Scientist: Which surface of the target, a SpoIIAA-like protein from Flavobacteriaceae, does this nanobody cover?

Target: MKTLSPRKTISLKFATLYIYENYAVSSINEGVVFDTQELEQFQEVFAIYFPNKPFGLIADRENDYTVNPVCYAANNEIKNLVGMAVLCYTEANYETAKFTKPFFNKPLEGFFSFEECITWIKHLLPQ

Starting nanobody: QVQLVESGGGLVQAGGSLRLSCAASGFTLSDYRTYWYRQAPGKEREWVAAIINSGGSTRYADSVKGRFTISRDNAKNTVYLQMNSLKPEDTAVYYCNVEKFRSGPPYEIYWGQGTQVTVSA

Computed backbone of the complex, before any changes:
């Protein structure tokens, strides 16, 4: 069995963030409306664990949640975020990622495999 | 102890067919998302085919669409890759990979040891 364990797990009111060396996984709670207030809390966590260090984000879409579209444009404020991989569970997740992509000013791609998410993120990171 | 064991690789002439098997032991394969990957000499490992457990939907890399078919036999705890119209560029080690669905990491991920497929001109 090959299990990927995070270095740190951060529990927020609306989500759990799993911190690895150069990427994070987000698991947003069922039914959450992710808006700018939620984004600010993510930004605070990333500033603590990735200070001046390039990192990628893997958005785990197992739970159904809604993201206010302004949050995708606001991700440009996270200067050291290299891109977002969306871990898709359904074709609807994948199609949503495709339609979201133009609003995100950094690379964004949907995948059905966690291993693909990791590989893709690693290609975006500096050596 | 959990294992994935690939079999069915070999040498085949271009235009031929092979069927790869991936037998799972120590866990129930239908609880997992199932993938085939391949790695040619000097190249990065690439995804080939998947069964996502949302209704058993299948997905394929563009390079193999229409030629390869992934399937699963739950009674035998085995996933298959039927490879038809094989080309020399399909030459690679083929790997079985599974991921267990759950709410966030750590995920359970298993890899097989791989089986060699060689397609001669």
């Amino acid at each position: 069995m090959k299990t990927l364990s995070p270095r740190k797990t951060i529990s927020l009111k609306f989500a759990t963030l799993y911190i690895y060396e150069n990427y994070a996984v987000s698991s947003i709670n069922e039914g959450v409306v992710f808006d700018t207030q939620e984004l600010e809390q993510f930004q605070e966590v990333f500033a603590i664990y990735f200070p001046n260090k390039p990192f990628g984000l893997i958005a785990d879409r197992e739970n159904d949640y809604t993201v206010n579209p302004v949050c995708y444009a606001a991700n440009n404020e996270i200067k050291n975020l290299v891109g977002m991989a969306v871990l898709c569970y359904t074709e609807a997740n994948y199609e949503t990622a495709k339609f979201t992509k133009p609003f995100f000013n950094k690379p964004l791609e949907g995948f059905f495999s966690f291993e693909e998410c990791i590989t893709w993120i690693k290609h975006l990171l500096p050596q | 102890q959990v294992q994935l064991v690939e079999s069915g690789g070999g040498l085949v002439q271009a235009g031929g067919s092979l069927r790869l098997s991936c037998a799972a032991s120590g866990f129930t394969l239908s609880d997992y998302r199932t993938y085939w990957y391949r790695q040619a000499p000097g190249k990065e490992r690439e995804w080939v085919a998947a069964i996502i457990n949302s209704g058993g939907s299948t997905r394929y890399a563009d390079s193999v669409k229409g030629r390869f078919t992934i399937s699963r036999d739950n009674a035998k705890n085995t996933v298959y890759l039927q490879m038809n119209s094989l080309k020399p560029e399909d030459t690679a080690v083929y790997y079985c990979n599974v991921e267990k669905f759950r709410s966030g990491p750590p995920y359970e991920i298993y890899w097989g040891q791989g089986t060699q497929v060689t397609v001669s001109a």

Colleague: It covers the N-terminus, nearby strands and loops, and the helix beginning at F114. All structures and outcomes here are computed, not measured. Numbering is sequential along each chain, without an antibody scheme.

Scientist: Take F to L at position 101, in CDR3, where phenylalanine rests on target Y89. Does that raise predicted binding?

Colleague: It does, and this variant becomes the reference. Leucine reaches both target L87 and Y89, probably fitting this hydrophobic patch better than a rigid ring.

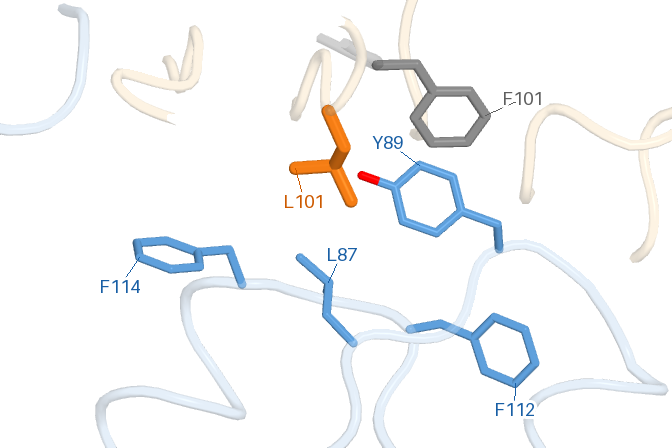
F to L at position 101 near target L87, Y89, F112 and F114, with the old side chain gray, the new orange and the target blue. Throughout, dashed lines are the polar contacts of just the one model drawn; some don't hold up in repeat predictions, and the text doesn't count them.

Scientist: Next come T to M at position 34, G to E at 55 and S to G at 103. Only the serine has a steady contact, a backbone hydrogen bond to target E62. Better or worse?

Colleague: Predicted better, so all three stay. Glycine keeps that bond, which needs no side chain, and the others still lack steady contacts. The gain is unexplained.

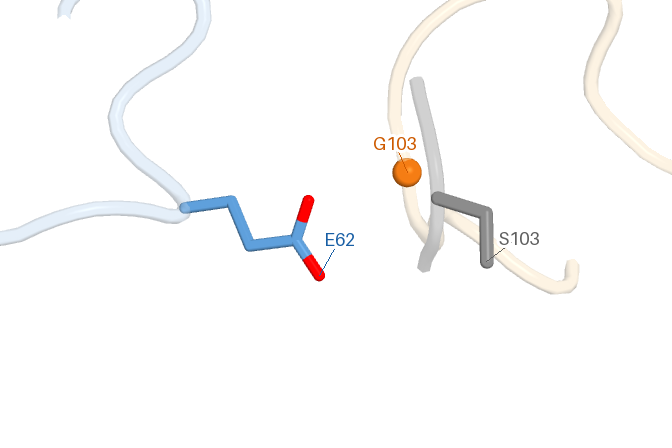
S to G at position 103, beside target E62.

Scientist: Try R to V at position 59 and I to S at 109. Arginine salt-bridges target E91 and touches F112; isoleucine meets T3, F114 and E115 and bonds to M1's backbone. Does the hold change?

Colleague: It improves in the model, making this the reference. Valine lies against E91 and F112, serine keeps only the backbone bond, and binder R45 gains a salt bridge to target E115. Serine may make room for that, but neither substitution is isolated.

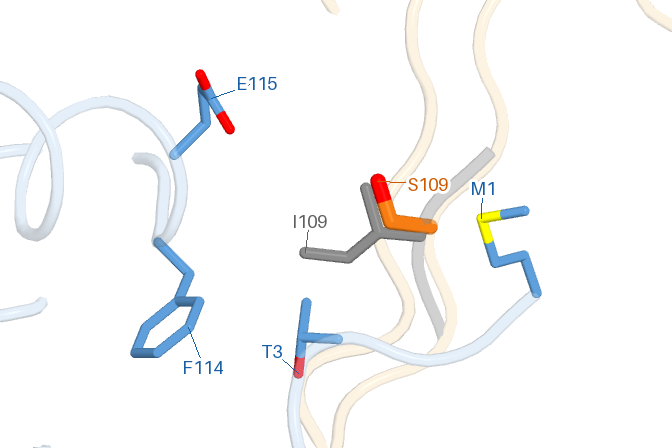
I to S at position 109, with target M1, T3, F114 and E115.

Scientist: How is binding affected by T to N at position 58, Y to Q at 107 and S to I at 109? Threonine grazes target E91 and serine bonds to M1. Tyrosine hydrogen-bonds to T3 and D60 while covering L87 and F114.

Colleague: Very negatively, by prediction. Asparagine still grazes E91, but glutamine and isoleucine only brush the target's N-terminus. Losing tyrosine's polar and hydrophobic anchoring probably contributes.

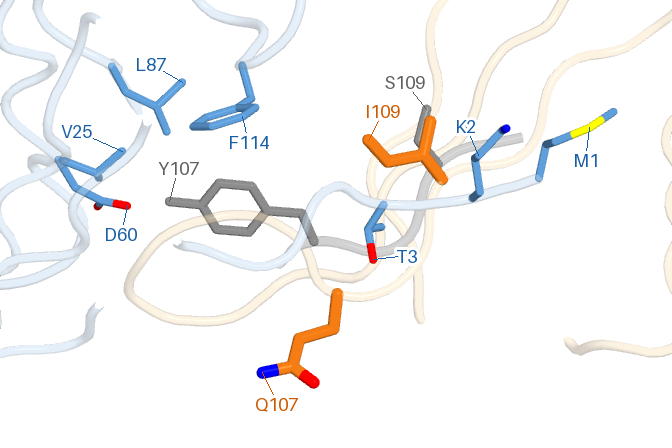
Y to Q at position 107 and S to I at 109, with target M1, T3, D60, L87 and F114.

Scientist: What do I to F at position 52, V to L at 59 and P to V at 105 do? Isoleucine touches target T90 and F112, valine E91 and F112, and proline Y18, Y20 and V25.

Colleague: They greatly loosen the predicted interaction. No reliable binding arrangement emerges, so crowding near F112 or losing proline's rigidity are only guesses.

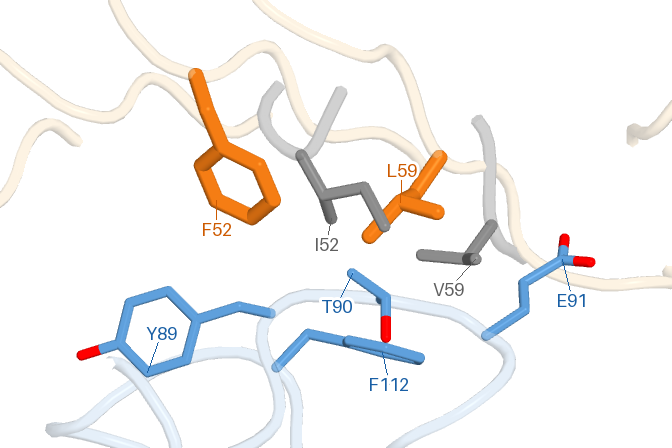
V to L at position 59 and I to F at 52, near target T90, E91 and F112.

Scientist: Say whether Y to K at position 107 and S to G at 109 raise binding, replacing the ring on target L87 and the residue bonded to M1.

Colleague: They don't; predicted binding falls sharply. Lysine salt-bridges target D60 but leaves L87, and glycine loses the M1 bond. Charge pairing apparently cannot cover those losses.

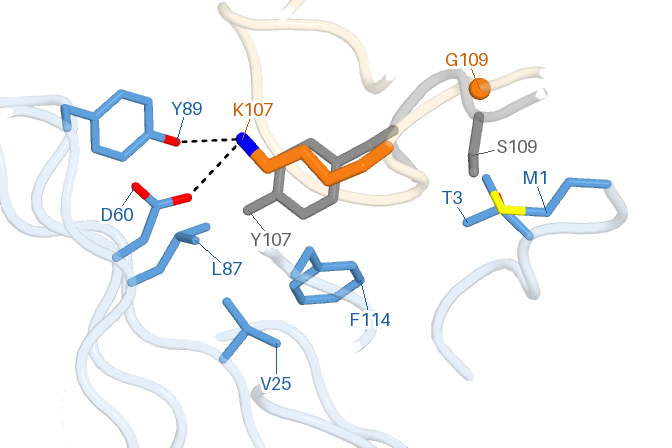
Y to K at position 107 and S to G at 109, with target M1, D60, L87 and F114.

Scientist: Consider E to D at position 99, L to G at 101 and Y to W at 107. Glutamate bonds to the backbone of target F114 and E115; leucine and tyrosine share L87. Better or worse than the reference?

Colleague: Far worse in the model, and the binder shifts. Aspartate, perhaps too short, loses those bonds, and glycine holds nothing. Tryptophan settles on target K2, L4, F114 and E115, abandoning D60.

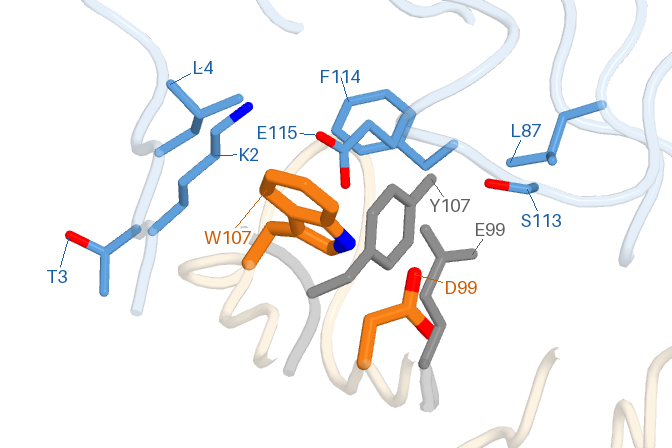
Y to W at position 107 and E to D at 99, with target K2, L4, F114 and E115.

Scientist: With E to R at position 99, L to I at 101 and S to R at 109, does the hold differ? The originals meet target F114, L87 and M1, respectively.

Colleague: Yes, it is predicted to weaken greatly, with no dependable placement. Arginine cannot accept hydrogen bonds from the helix's first backbone amides as glutamate can, which is one possible cause.

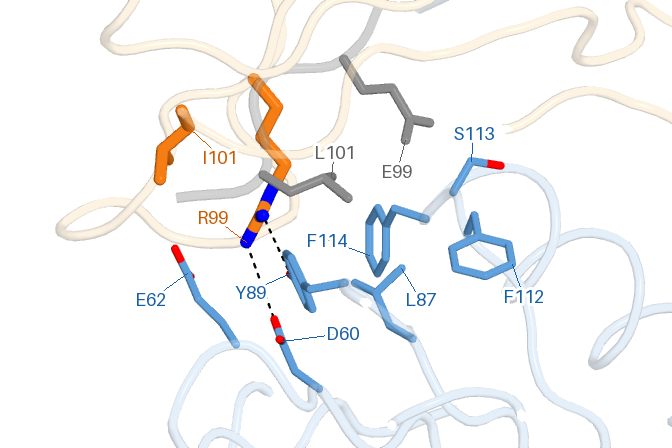
E to R at position 99 and L to I at 101, near target L87, Y89, S113 and F114.

Scientist: How is binding affected by R to K at position 33, P to A at 105 and E to T at 108? Arginine bonds to the backbone of target C88 and F112, proline covers Y18, Y20 and V25, and glutamate touches K2.

Colleague: The prediction is strongly negative. Lysine keeps both bonds, but alanine trades Y20 and V25 for P6, and threonine only skims K2 and T3. Weaker CDR3 packing may be responsible.

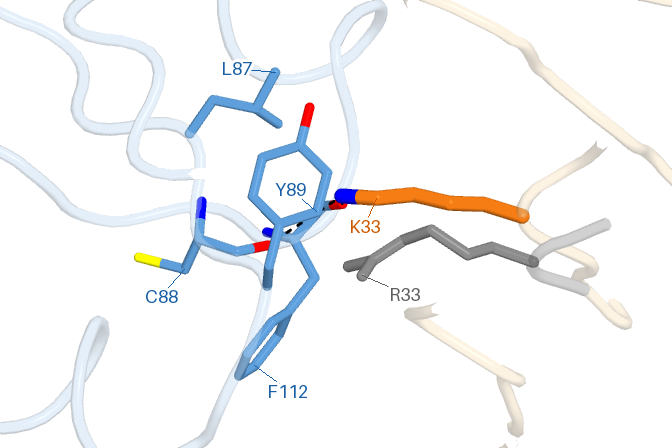
R to K at position 33, with target C88, Y89 and F112.

Scientist: Say what L to F at position 101 and Y to R at 107 do. Both originals rest on target L87.

Colleague: They loosen the modelled interaction considerably. Arginine salt-bridges target D60, yet neither newcomer covers L87, and binder E99 loses its F114 contacts. That hydrophobic patch seems important.

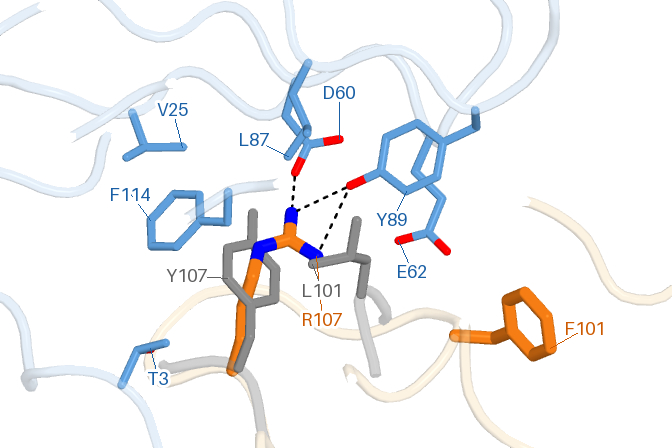
Y to R at position 107 and L to F at 101, with target D60, L87, Y89 and F114.

Scientist: Does K to R at position 100 raise binding? Lysine has no lasting target contact.

Colleague: No, it lowers predicted binding. Arginine has none either, but binder Y107 loses its bonds to target T3, suggesting an indirect effect on loop shape.

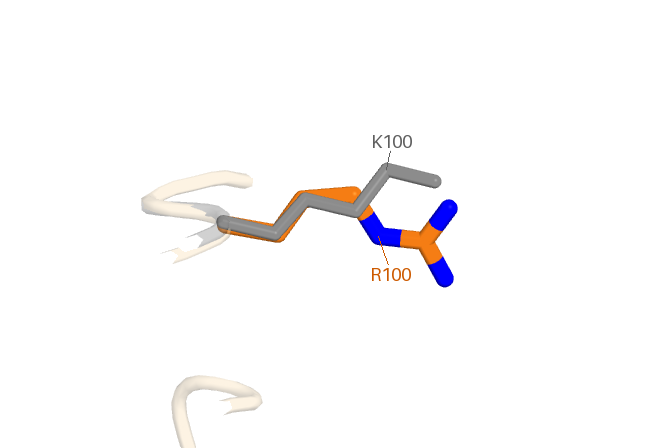
K to R at position 100, with no target residue close enough to draw.

Scientist: Is I to V at position 52 better or worse? This CDR2 isoleucine touches target T90 and F112.

Colleague: Predicted worse. Valine keeps F112 but loses T90, probably because it is one carbon smaller.

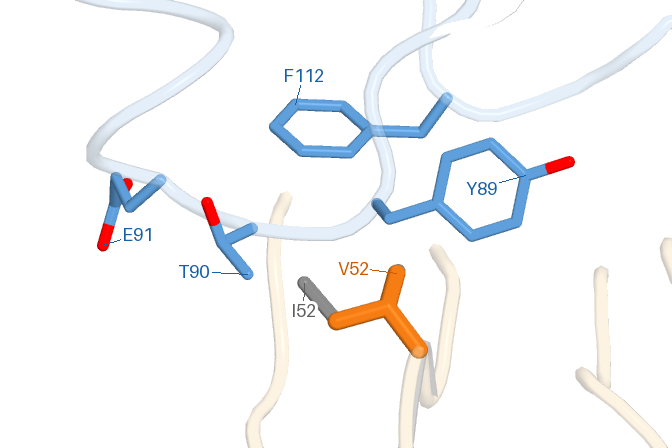
I to V at position 52, near target T90 and F112.

Scientist: Swap in Y to H at position 35, V to L at 59 and G to Y at 104. Tyrosine touches target F112 and S113 and bonds to F112's backbone, valine meets E91 and F112, and glycine skims Y18, D60 and E62. Any difference?

Colleague: Yes, the modelled hold is much weaker, and the binder moves. Leucine keeps valine's partners, histidine retains only S113, and the new tyrosine finds no steady partner. Histidine's shorter reach may contribute.

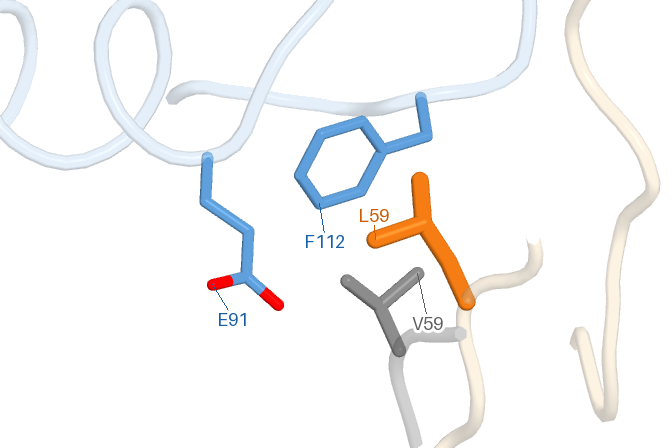
V to L at position 59, with target E91 and F112.

Scientist: How is binding affected by Y to N at position 107 and Y to V at 110? The first spans target T3, D60, L87 and F114; the second lies on M1 and bonds to its backbone.

Colleague: Negatively, in the prediction. Asparagine touches only M1, valine scarcely reaches it, and binder L101 leaves its patch. Other binder residues gather on M1, perhaps softening the loss.

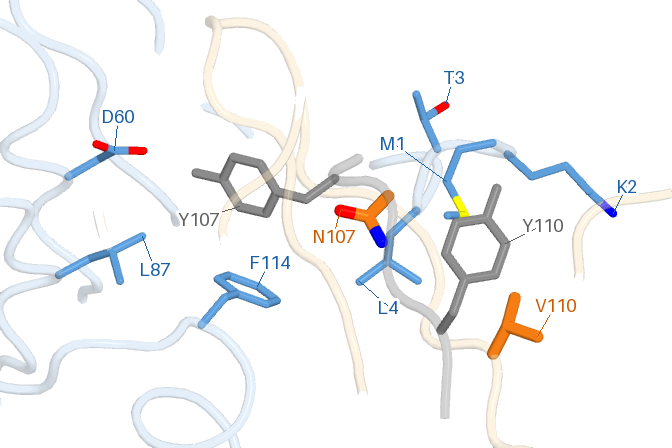
Y to N at position 107 and Y to V at 110, with target M1, D60, L87 and F114.

Scientist: What does Y to M at position 35 do? This CDR1 tyrosine contacts target F112 and S113.

Colleague: It greatly loosens the predicted interaction. Methionine, like histidine, keeps only S113, suggesting that tyrosine's ring and hydroxyl together secure F112.

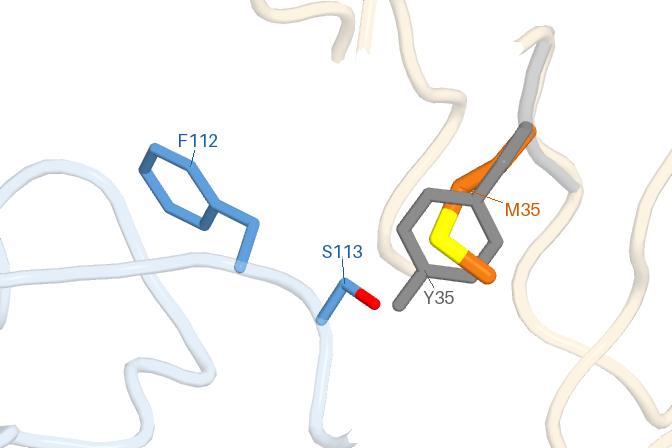
Y to M at position 35, beside target F112 and S113.

Scientist: Which design comes out best?

Colleague: The reference carrying M34, E55, V59, L101, G103 and S109, predicted to bind far better than the start: QVQLVESGGGLVQAGGSLRLSCAASGFTLSDYRMYWYRQAPGKEREWVAAIINSEGSTVYADSVKGRFTISRDNAKNTVYLQMNSLKPEDTAVYYCNVEKLRGGPPYESYWGQGTQVTVSA

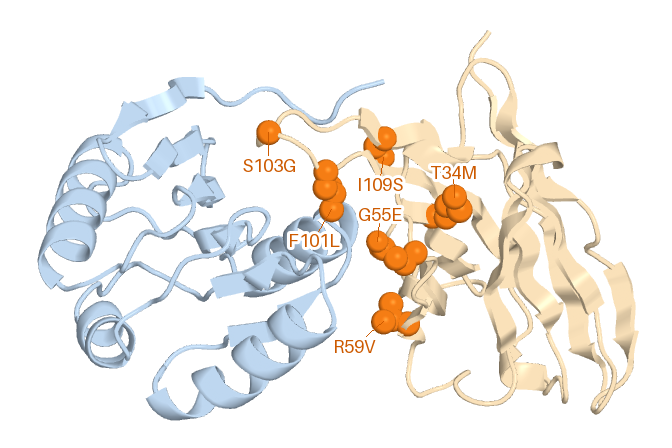
The final complex, with the target pale blue, the binder pale orange and changed side chains as orange spheres.

Scientist: So what does this target want?

Colleague: The predictions favor binder Y35 and I52 around target F112, and L101 on target L87 and Y89. They also favor binder Y107 spanning target D60 and the hydrophobic patch, E99 capping the helix, and P105 against the strands, though these were changed only alongside other positions. Smaller residues are accommodated at binder 59, 103 and 109. The predictions argue against shortening 52, putting arginine at 100, or replacing the tyrosines at 35 and 107, even when a new salt bridge forms.